A methionine on one helix of the target, a bacterial flavodoxin-like domain-containing protein, lay at the centre of the surface covered by the starting design, a 67-residue minibinder. Other hydrophobic side chains surrounded it, with lysines on either side. All structures and effects on binding described here were computed, and none was measured.

Target sequence: MKTLVTYSTKTGNTKKVAESIAKAIDNAEIKDIAEVSNLDYDLIIVGTWIDKGTADAKALNFIKTIKNKNTAFFFTLGAYPDSQHALDCVENITKLFTENDNKVLGHFLCQGAIDPKLIEMMQTKFGPEHPHGPNPERIKRWADASLHPDETDLNNAYTYFKDLIAKL

Starting binder sequence: MSEAEQRRRFEEILEEMKDFLSPEDLEELRRLYKEGREPIKEFLEEVASSPVIDLFMQMYDNIMGLN

The predicted pose of the binder on its target:
């Protein structure tokens, strides 16, 4: 099964996860989305970071070009993986694929560190009332996310996709 | 604030935001300065994440006296 693992990444978090996934799949090609020149694959696995509750703009535009394929996706986000926000992101991204008659065979997600420079600016420029401003809950979540993706996340991604491919 | 000072501060915004926007995006924002607020916001909505948009537009609105 000719497989593409491709990703959009801002700070390298999604790339780390993509690299672990590619190791789980024999003969997988791994590419930044910008380097993808064709979609001649049996399985296309797309990695994204989360912006506005869905795939980031680069990944979103790429997903729109995929039609009638077997697909899977993964993402990194600052929110906790078991949160309602994470579940909403799964639903939103799944729809991006299924709207183009793609089959979604599975998905994986984990926390990823938010760019420390961006956190500093948000803390400096926004009051706590702002949707992206610092409040105690958000500060704790940013701190927790800073530890991810960790080795456990990478191993879980590897195992998930190794099992997914074995069932095809 | 004079228009010359507003232009200088806009360049400071571009410099401060350069880690979150590509050089090509920064150049387009520089071109859009004379077009006004809405073209800048619309462009950012195509190329930037929500927090980056909000940071940029807050700083922009401050220098233009819109806040």
């Amino acid at each position: 099964m000719k497989t593409l693992v491709t990703y959009s990444t801002k700070t390298g978090n999604t790339k780390k996860v993509a690299e672990s996934i590619a190791k789980a799949i024999d003969n997988a090609e791994i590419k930044d989305i910008a380097e993808v020149s064709n979609l001649d694959y049996d399985l296309i696995i797309v990695g994204t970071w989360i912006d506005k509750g869905t795939a980031d703009a680069k990944a979103l535009n790429f997903i729109k070009t995929i039609k009638n394929k077997n697909t899977a996706f993964f993402f990194t986000l600052g929110a906790y993986p078991d949160s309602q926000h994470a579940l909403d992101c799964v639903e939103n991204i799944t729809k991006l694929f299924t709207e183009n008659d793609n089959k979604v065979l599975g998905h994986f997600l984990c926390q990823g560190a938010i760019d420390p420079k961006l956190i500093e600016m948000m803390q400096t420029k926004f009051g706590p009332e702002h949707p992206h401003g610092p409040n105690p809950e958000r500060i704790k979540r940013w701190a927790d996310a800073s530890l991810h993706p960790d080795e456990t996340d990478l191993n879980n991604a590897y195992t998930y996709f190794k099992d997914l491919i074995a069932k095809l | 604030m004079s228009e010359a000072e507003q232009r200088r501060r806009f360049e400071e915004i571009l410099e401060e935001m350069k880690d979150f926007l590509s050089p090509e995006d920064l150049e387009e924002l520089r071109r859009l300065y004379k077009e006004g607020r809405e073209p800048i916001k619309e462009f950012l909505e195509e190329v930037a994440s929500s927090p980056v948009i909000d940071l940029f537009m807050q700083m922009y609105d401050n220098i233009m006296g819109l806040n």

That methionine, Met121, initially met the binder's Glu16 and Met17 from helix 1, Phe20 from the following loop and Leu55 from helix 4. The binder's Glu16 and Asp19 formed salt bridges with target Lys125 and Lys117, respectively, while helix 4 extended across target Phe126, His130 and His132. Each variant was built on the best design so far, termed the parent, and compared with it.

With Phe20→Trp in the loop and Ser50→Asn in helix 4, the binder was predicted to underperform the parent. Phe20 had rested against target Lys117, Leu118 and Met121, its backbone hydrogen-bonded to Lys10, and Ser50 had hydrogen-bonded to target His132. The variant could not be placed reliably, and either larger side chain may have been responsible.

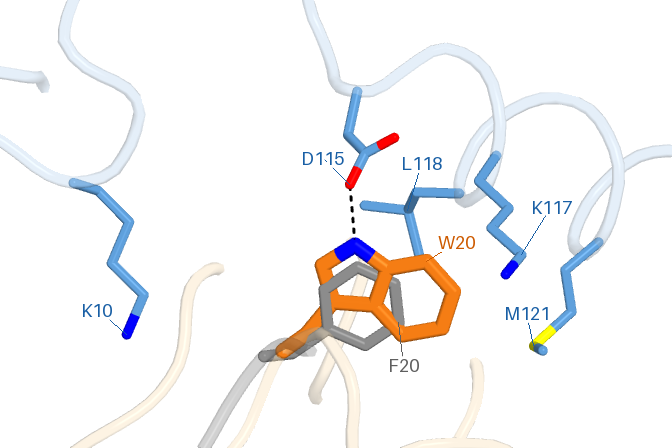
Phe20→Trp beside target Lys117, Leu118 and Met121, with the old side chain in gray, the new in orange and the target's residues in blue. Only one of the repeated predictions is pictured each time, with dashes for its possible hydrogen bonds; the text follows the consensus of the predictions, so the two can differ.

Per the model, Val52→Thr and Asp54→Asn, both in helix 4, probably lowered affinity sharply. Val52 had grazed target Leu118, and Asp54 had lain against Phe126 and His130. No dependable pose emerged, although both edits roughly preserved shape, suggesting that added polarity or lost charge mattered.

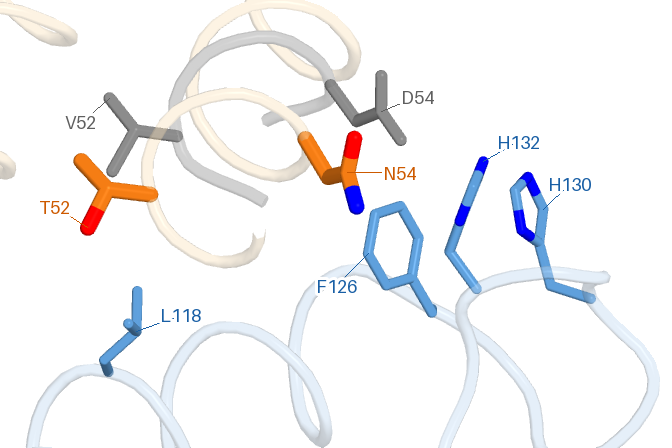
Val52→Thr and Asp54→Asn near target Leu118, Phe126 and His130.

For predicted binding, the loop edit Asp19→Gly was essentially inconsequential. Glycine gave up the salt bridge to target Lys117, and the binder's Glu16 lost its bridge to Lys125. These ion pairs apparently contributed little, as is common near solvent. The parent was retained.

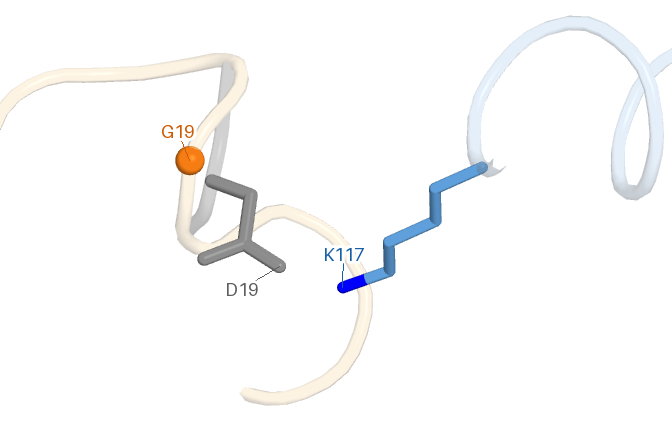
Asp19→Gly beside target Lys117.

For the Asp54→Val variant, modelled binding deteriorated. The aspartate's contacts with target Phe126 and His130 gave way to an uncertain pose. Valine is uncharged and poorly suited to helices, and either property could have counted against it.

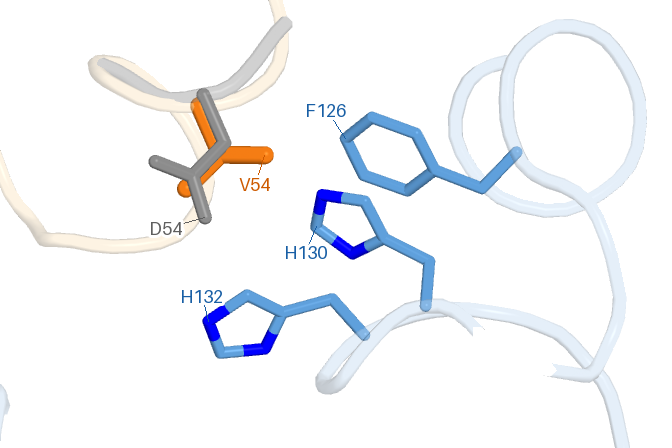
Asp54→Val laid onto the parent's pose, near target Phe126, His130 and His132.

With Phe20→Tyr in place, the binder fell short of the parent in the prediction. No reliable arrangement was found. Since only a hydroxyl was added, the ring's seat against target Lys117, Leu118 and Met121 probably had little tolerance for extra bulk or polarity.

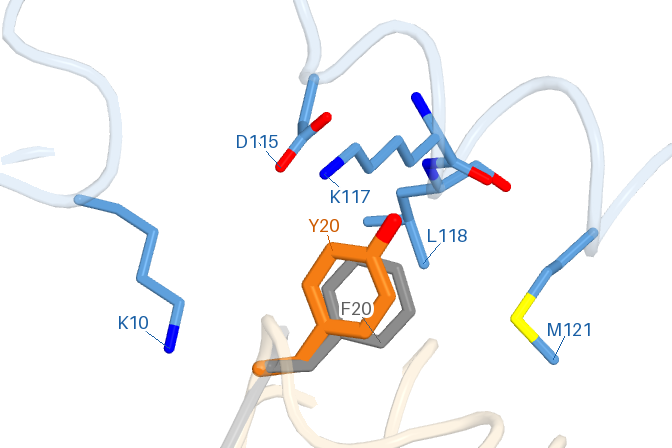
Phe20→Tyr superimposed on the parent's pose, beside target Lys117, Leu118 and Met121.

According to the model, Pro51→Asn in helix 4 probably reduced affinity. The proline had leaned on target His132, whereas the variant had no well-defined position. A neutral amide may have offered nothing to replace the ring's packing and rigidity.

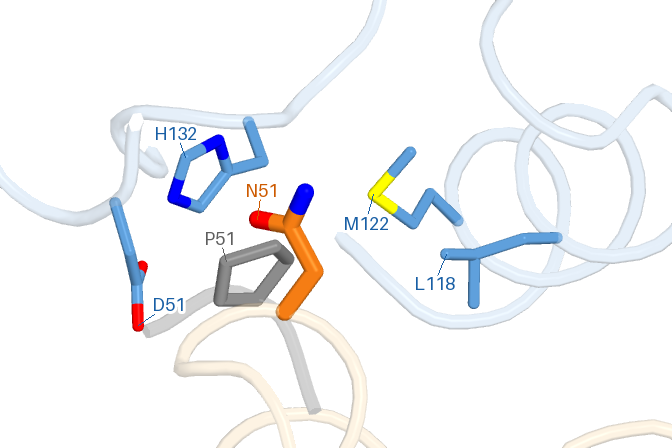
Pro51→Asn near target Leu118, Met122 and His132.

For computed binding, Phe20→Pro with Asp54→Asn was very harmful. The binder, now without a credible pose, lacked both the aromatic ring that had covered target Leu118 and Met121 and the charge beside His130. Proline also restricts the backbone, but the shares of the two edits could not be separated.

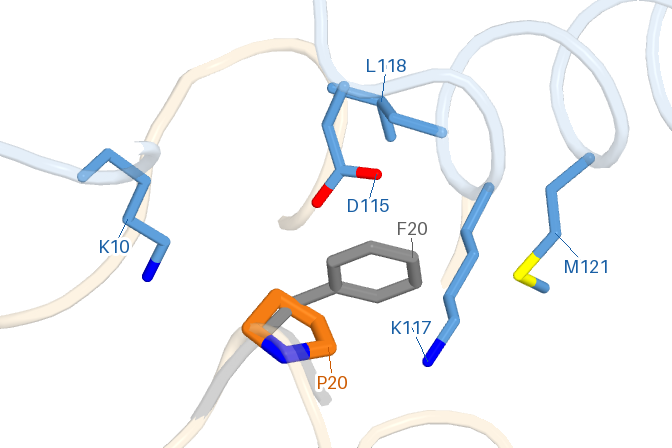
Phe20→Pro laid onto the parent's pose, beside target Lys117, Leu118 and Met121.

For the variant combining Arg7→Ala in helix 1 with Pro51→Asp, predicted binding improved. Position 7 made no stable target contact before or after, but the pose shifted. In place of proline's contact with His132, the binder's Asp51 formed salt bridges with target Arg138 and Arg141, hydrogen-bonded to Trp142 and packed against Leu118, Arg138 and Trp142. Target Arg138 also gained a salt bridge from Asp54 and a backbone hydrogen bond with Ser50. Contacts between binder Met17 and Met121, Ser50 and His132, and Asp54 and Phe126 disappeared. Charge complementarity with the arginines was the likeliest explanation, although neither edit was tested alone. This variant became the parent.

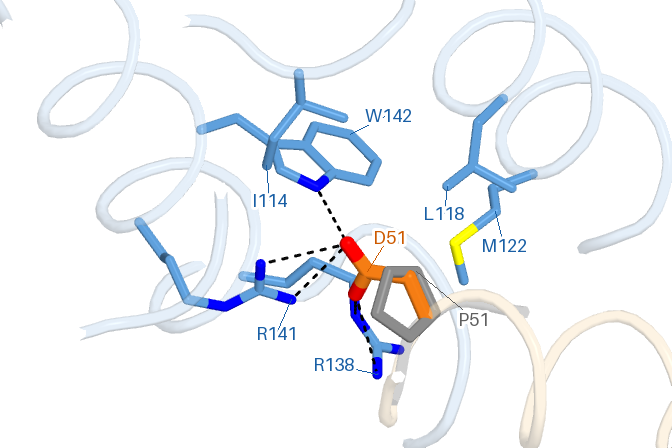
Pro51→Asp near target Arg138, Arg141 and Trp142, with the old binder laid onto the new pose.

With Asn62→Lys in helix 4, the binder was expected to bind less well than the parent. Neither residue touched the target consistently, though the backbone hydrogen bond between Ser50 and target Arg138 vanished. Added positive charge may have been unwelcome near this basic surface, but no direct contact explained the result.

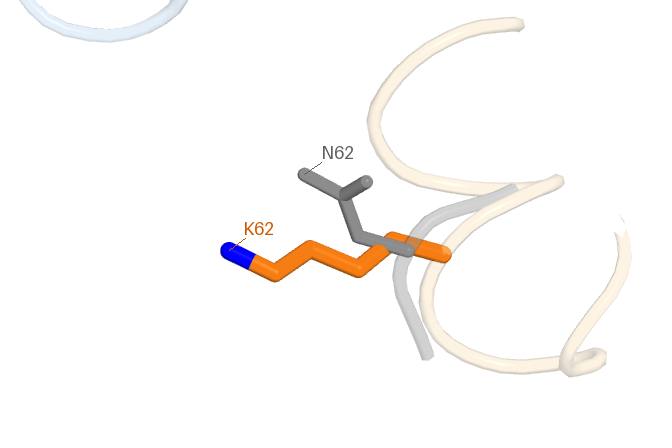
Asn62→Lys, with no target residue close enough to be drawn.

Per the model, the loop edit Ala48→Glu together with Asp54→Ser probably weakened affinity. Glutamate lost alanine's light touch on target His85. Serine traded the Arg138 salt bridge for packing on Phe126 and His132 and a hydrogen bond to the latter, while the binder's Asp51 lost its bridge to Arg141. Met17 and Leu55 regained contacts with target Met121 and Phe126, respectively, which apparently did not compensate for the loosened hold on the arginines.

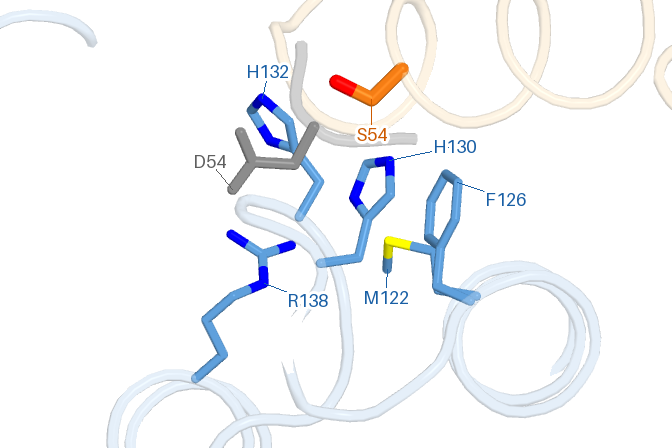
Asp54→Ser among target Phe126, His132 and Arg138.

For modelled binding, Leu21→Ile in the loop with Phe43→His in helix 3 was strongly beneficial. Both residues at position 21 only brushed target Lys52, and neither at position 43 held a steady contact. The contacts therefore left the gain unexplained, although a change in the binder's internal packing was conceivable. Both edits were carried forward.

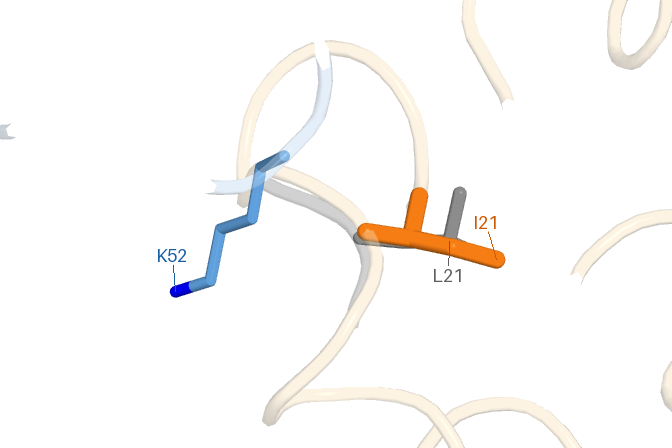
Leu21→Ile beside target Lys52.

For the variant with Ser22→Glu in the loop and Leu55→Lys in helix 4, predicted binding deteriorated severely. Ser22 had adjoined target Lys52, and Leu55 had nestled among Met121, Met122 and Lys125. The pose became uncertain, plausibly because a positive charge suited neither the methionines nor the neighbouring lysine, though Glu22 may have contributed.

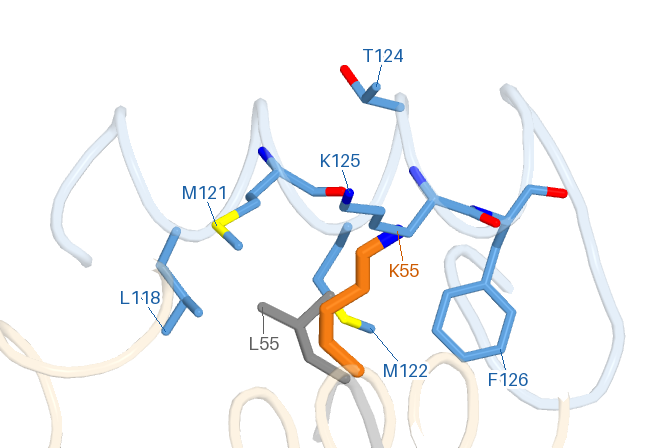
Leu55→Lys laid onto the parent's pose, among target Met121, Met122 and Lys125.

With the reversions Ala7→Arg and Ile21→Leu, the binder was computed to trail the parent. Position 7 still had no lasting contact, and position 21 still skimmed target Lys52. At least one of Ala7 and Ile21 thus seemed useful, for reasons the contacts did not reveal.

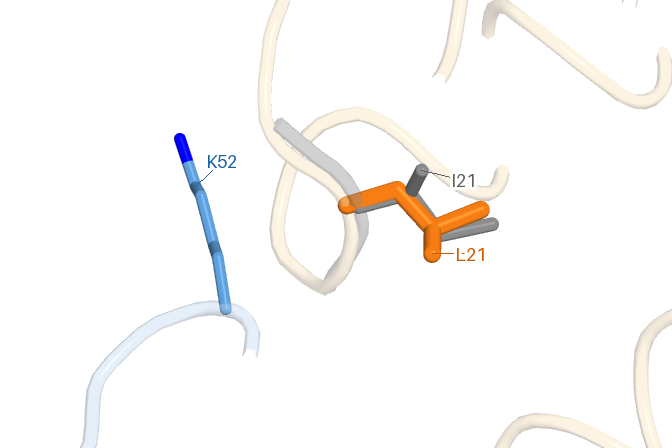
Ile21→Leu beside target Lys52.

In the model, Gln58→His in helix 4 probably raised affinity. The parent's glutamine had packed only against target Phe126. Histidine kept that contact, added packing on Lys125 and hydrogen-bonded to its backbone, as glutamine had in the starting design. A flat ring bearing a hydrogen-bond donor seemed well matched to this spot, and the edit was kept.

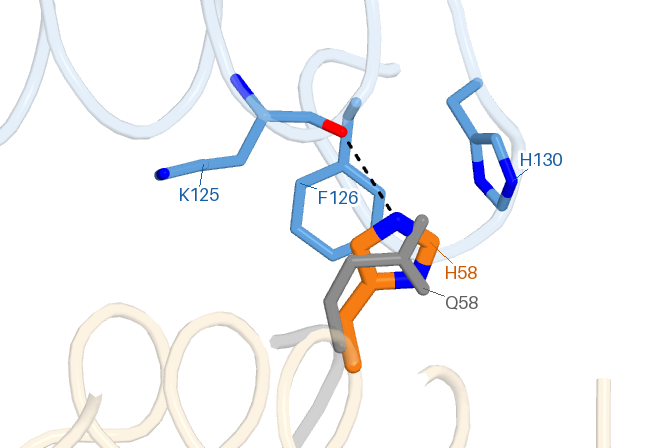
Gln58→His beside target Lys125 and Phe126.

For predicted binding, Met59→Ile in helix 4 was detrimental. Both side chains lay against target Lys125. The binder's Asp51 gained packing on Trp142, but its Lys18 lost a backbone hydrogen bond with target Lys52. The stiffer, branched isoleucine may have seated the binder slightly differently.

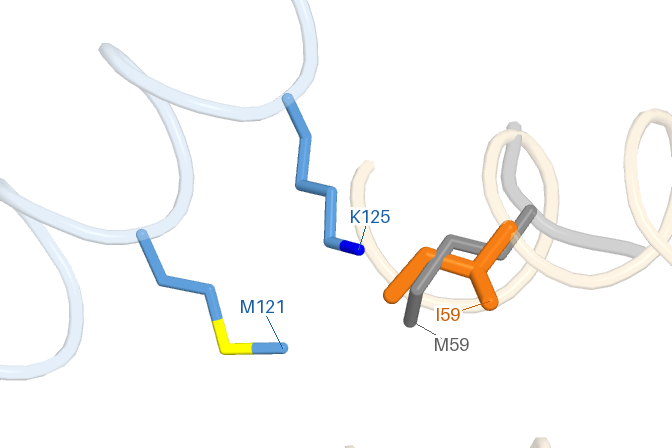
Met59→Ile near target Met121 and Lys125.

For the variant with Glu16→Asp in helix 1 and Ser50→Gly, modelled binding worsened. Aspartate preserved the salt bridge to target Lys125 and added contact with Met121. However, Gly50 scarcely reached Arg138, losing the backbone hydrogen bond, and the bond between Lys18 and target Lys52 also disappeared. Both replacements favor helices less, which may have contributed.

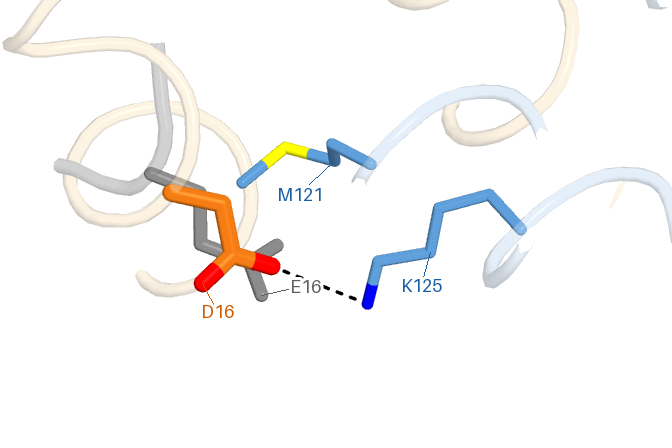
Glu16→Asp near target Met121 and Lys125.

With Asp51→Asn and Val52→Met in place, the binder was predicted to fall far below the parent. No trustworthy pose remained. Asparagine could not reproduce the salt bridges to target Arg138 and Arg141, a likely cause, but methionine might also have crowded Leu118, against which valine had packed.

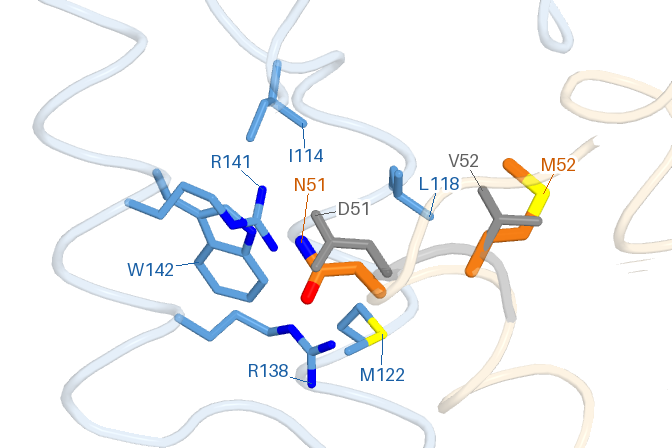
Asp51→Asn and Val52→Met laid onto the parent's pose, near target Leu118, Arg138 and Arg141.

Per the model, Leu55→Phe probably cut affinity greatly. Phenylalanine still met target Met121, Met122 and Lys125, and the binder's His58 newly touched His130. Yet His58 lost its hydrogen bond to the Lys125 backbone, Ser50 its bond to Arg138, and Asp51 its packing on Leu118. The larger ring probably nudged helix 4 out of position.

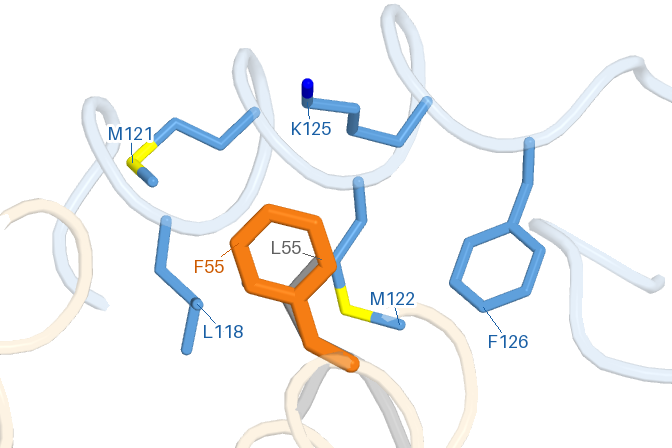
Leu55→Phe among target Met121, Met122 and Lys125.

For computed binding, the loop edits Phe20→Met and Ser49→Thr were highly unfavorable. Methionine reached target Leu118 and Met121 but not Lys117, while threonine kept serine's contact with His85. The binder's Met59 gained contact with Met121, and Lys18 lost its backbone bond to target Lys52. A flexible chain may have filled the ring's space poorly, though the threonine could not be excluded as a cause.

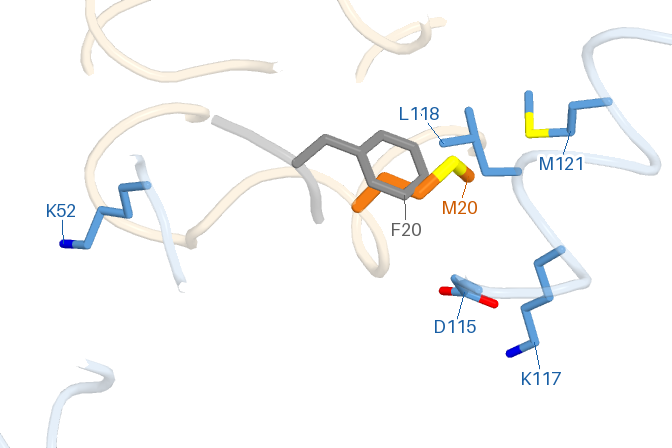
Phe20→Met beside target Lys117, Leu118 and Met121.

The best design overall carried Arg7→Ala, Leu21→Ile, Phe43→His, Pro51→Asp and Gln58→His. Its interface was modelled with confidence, and it was predicted to bind far better than the starting design.

Final binder sequence: MSEAEQARRFEEILEEMKDFISPEDLEELRRLYKEGREPIKEHLEEVASSDVIDLFMHMYDNIMGLN

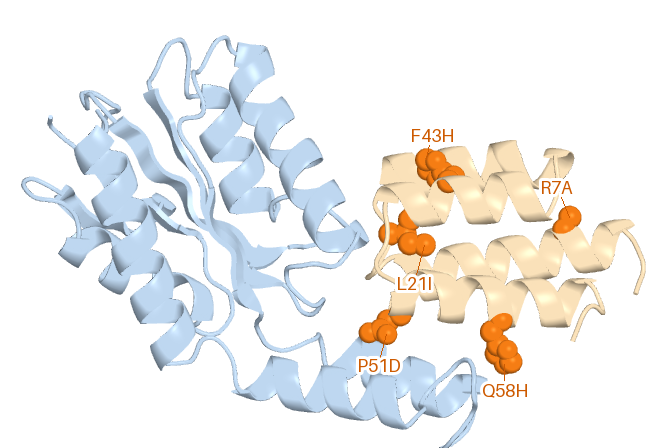
The final complex, with the target in pale blue, the binder in pale orange and the side chains that differ from the start as orange spheres.

Taken together, the predictions favored a binder that combined closely fitted hydrophobic side chains with well-placed acids. The target's Leu118, Met121 and Met122 were best covered by phenylalanine at binder position 20 and leucine at 55, supported by valine at 52. Target Arg138 and Arg141, with Trp142 alongside, called for aspartate at 51, reinforced at Arg138 by Asp54 and Ser50. Histidine at 58 and methionine at 59 suited the edge formed by target Lys125 and Phe126. Ala7, Ile21 and His43 were worth retaining, although their individual roles were unresolved, whereas the salt bridge from Asp19 appeared dispensable in the starting pose. The predictions argued against replacing the ring at 20, adding bulk or positive charge at 55, neutralizing the acids at 51 and 54, and introducing lysine at 62.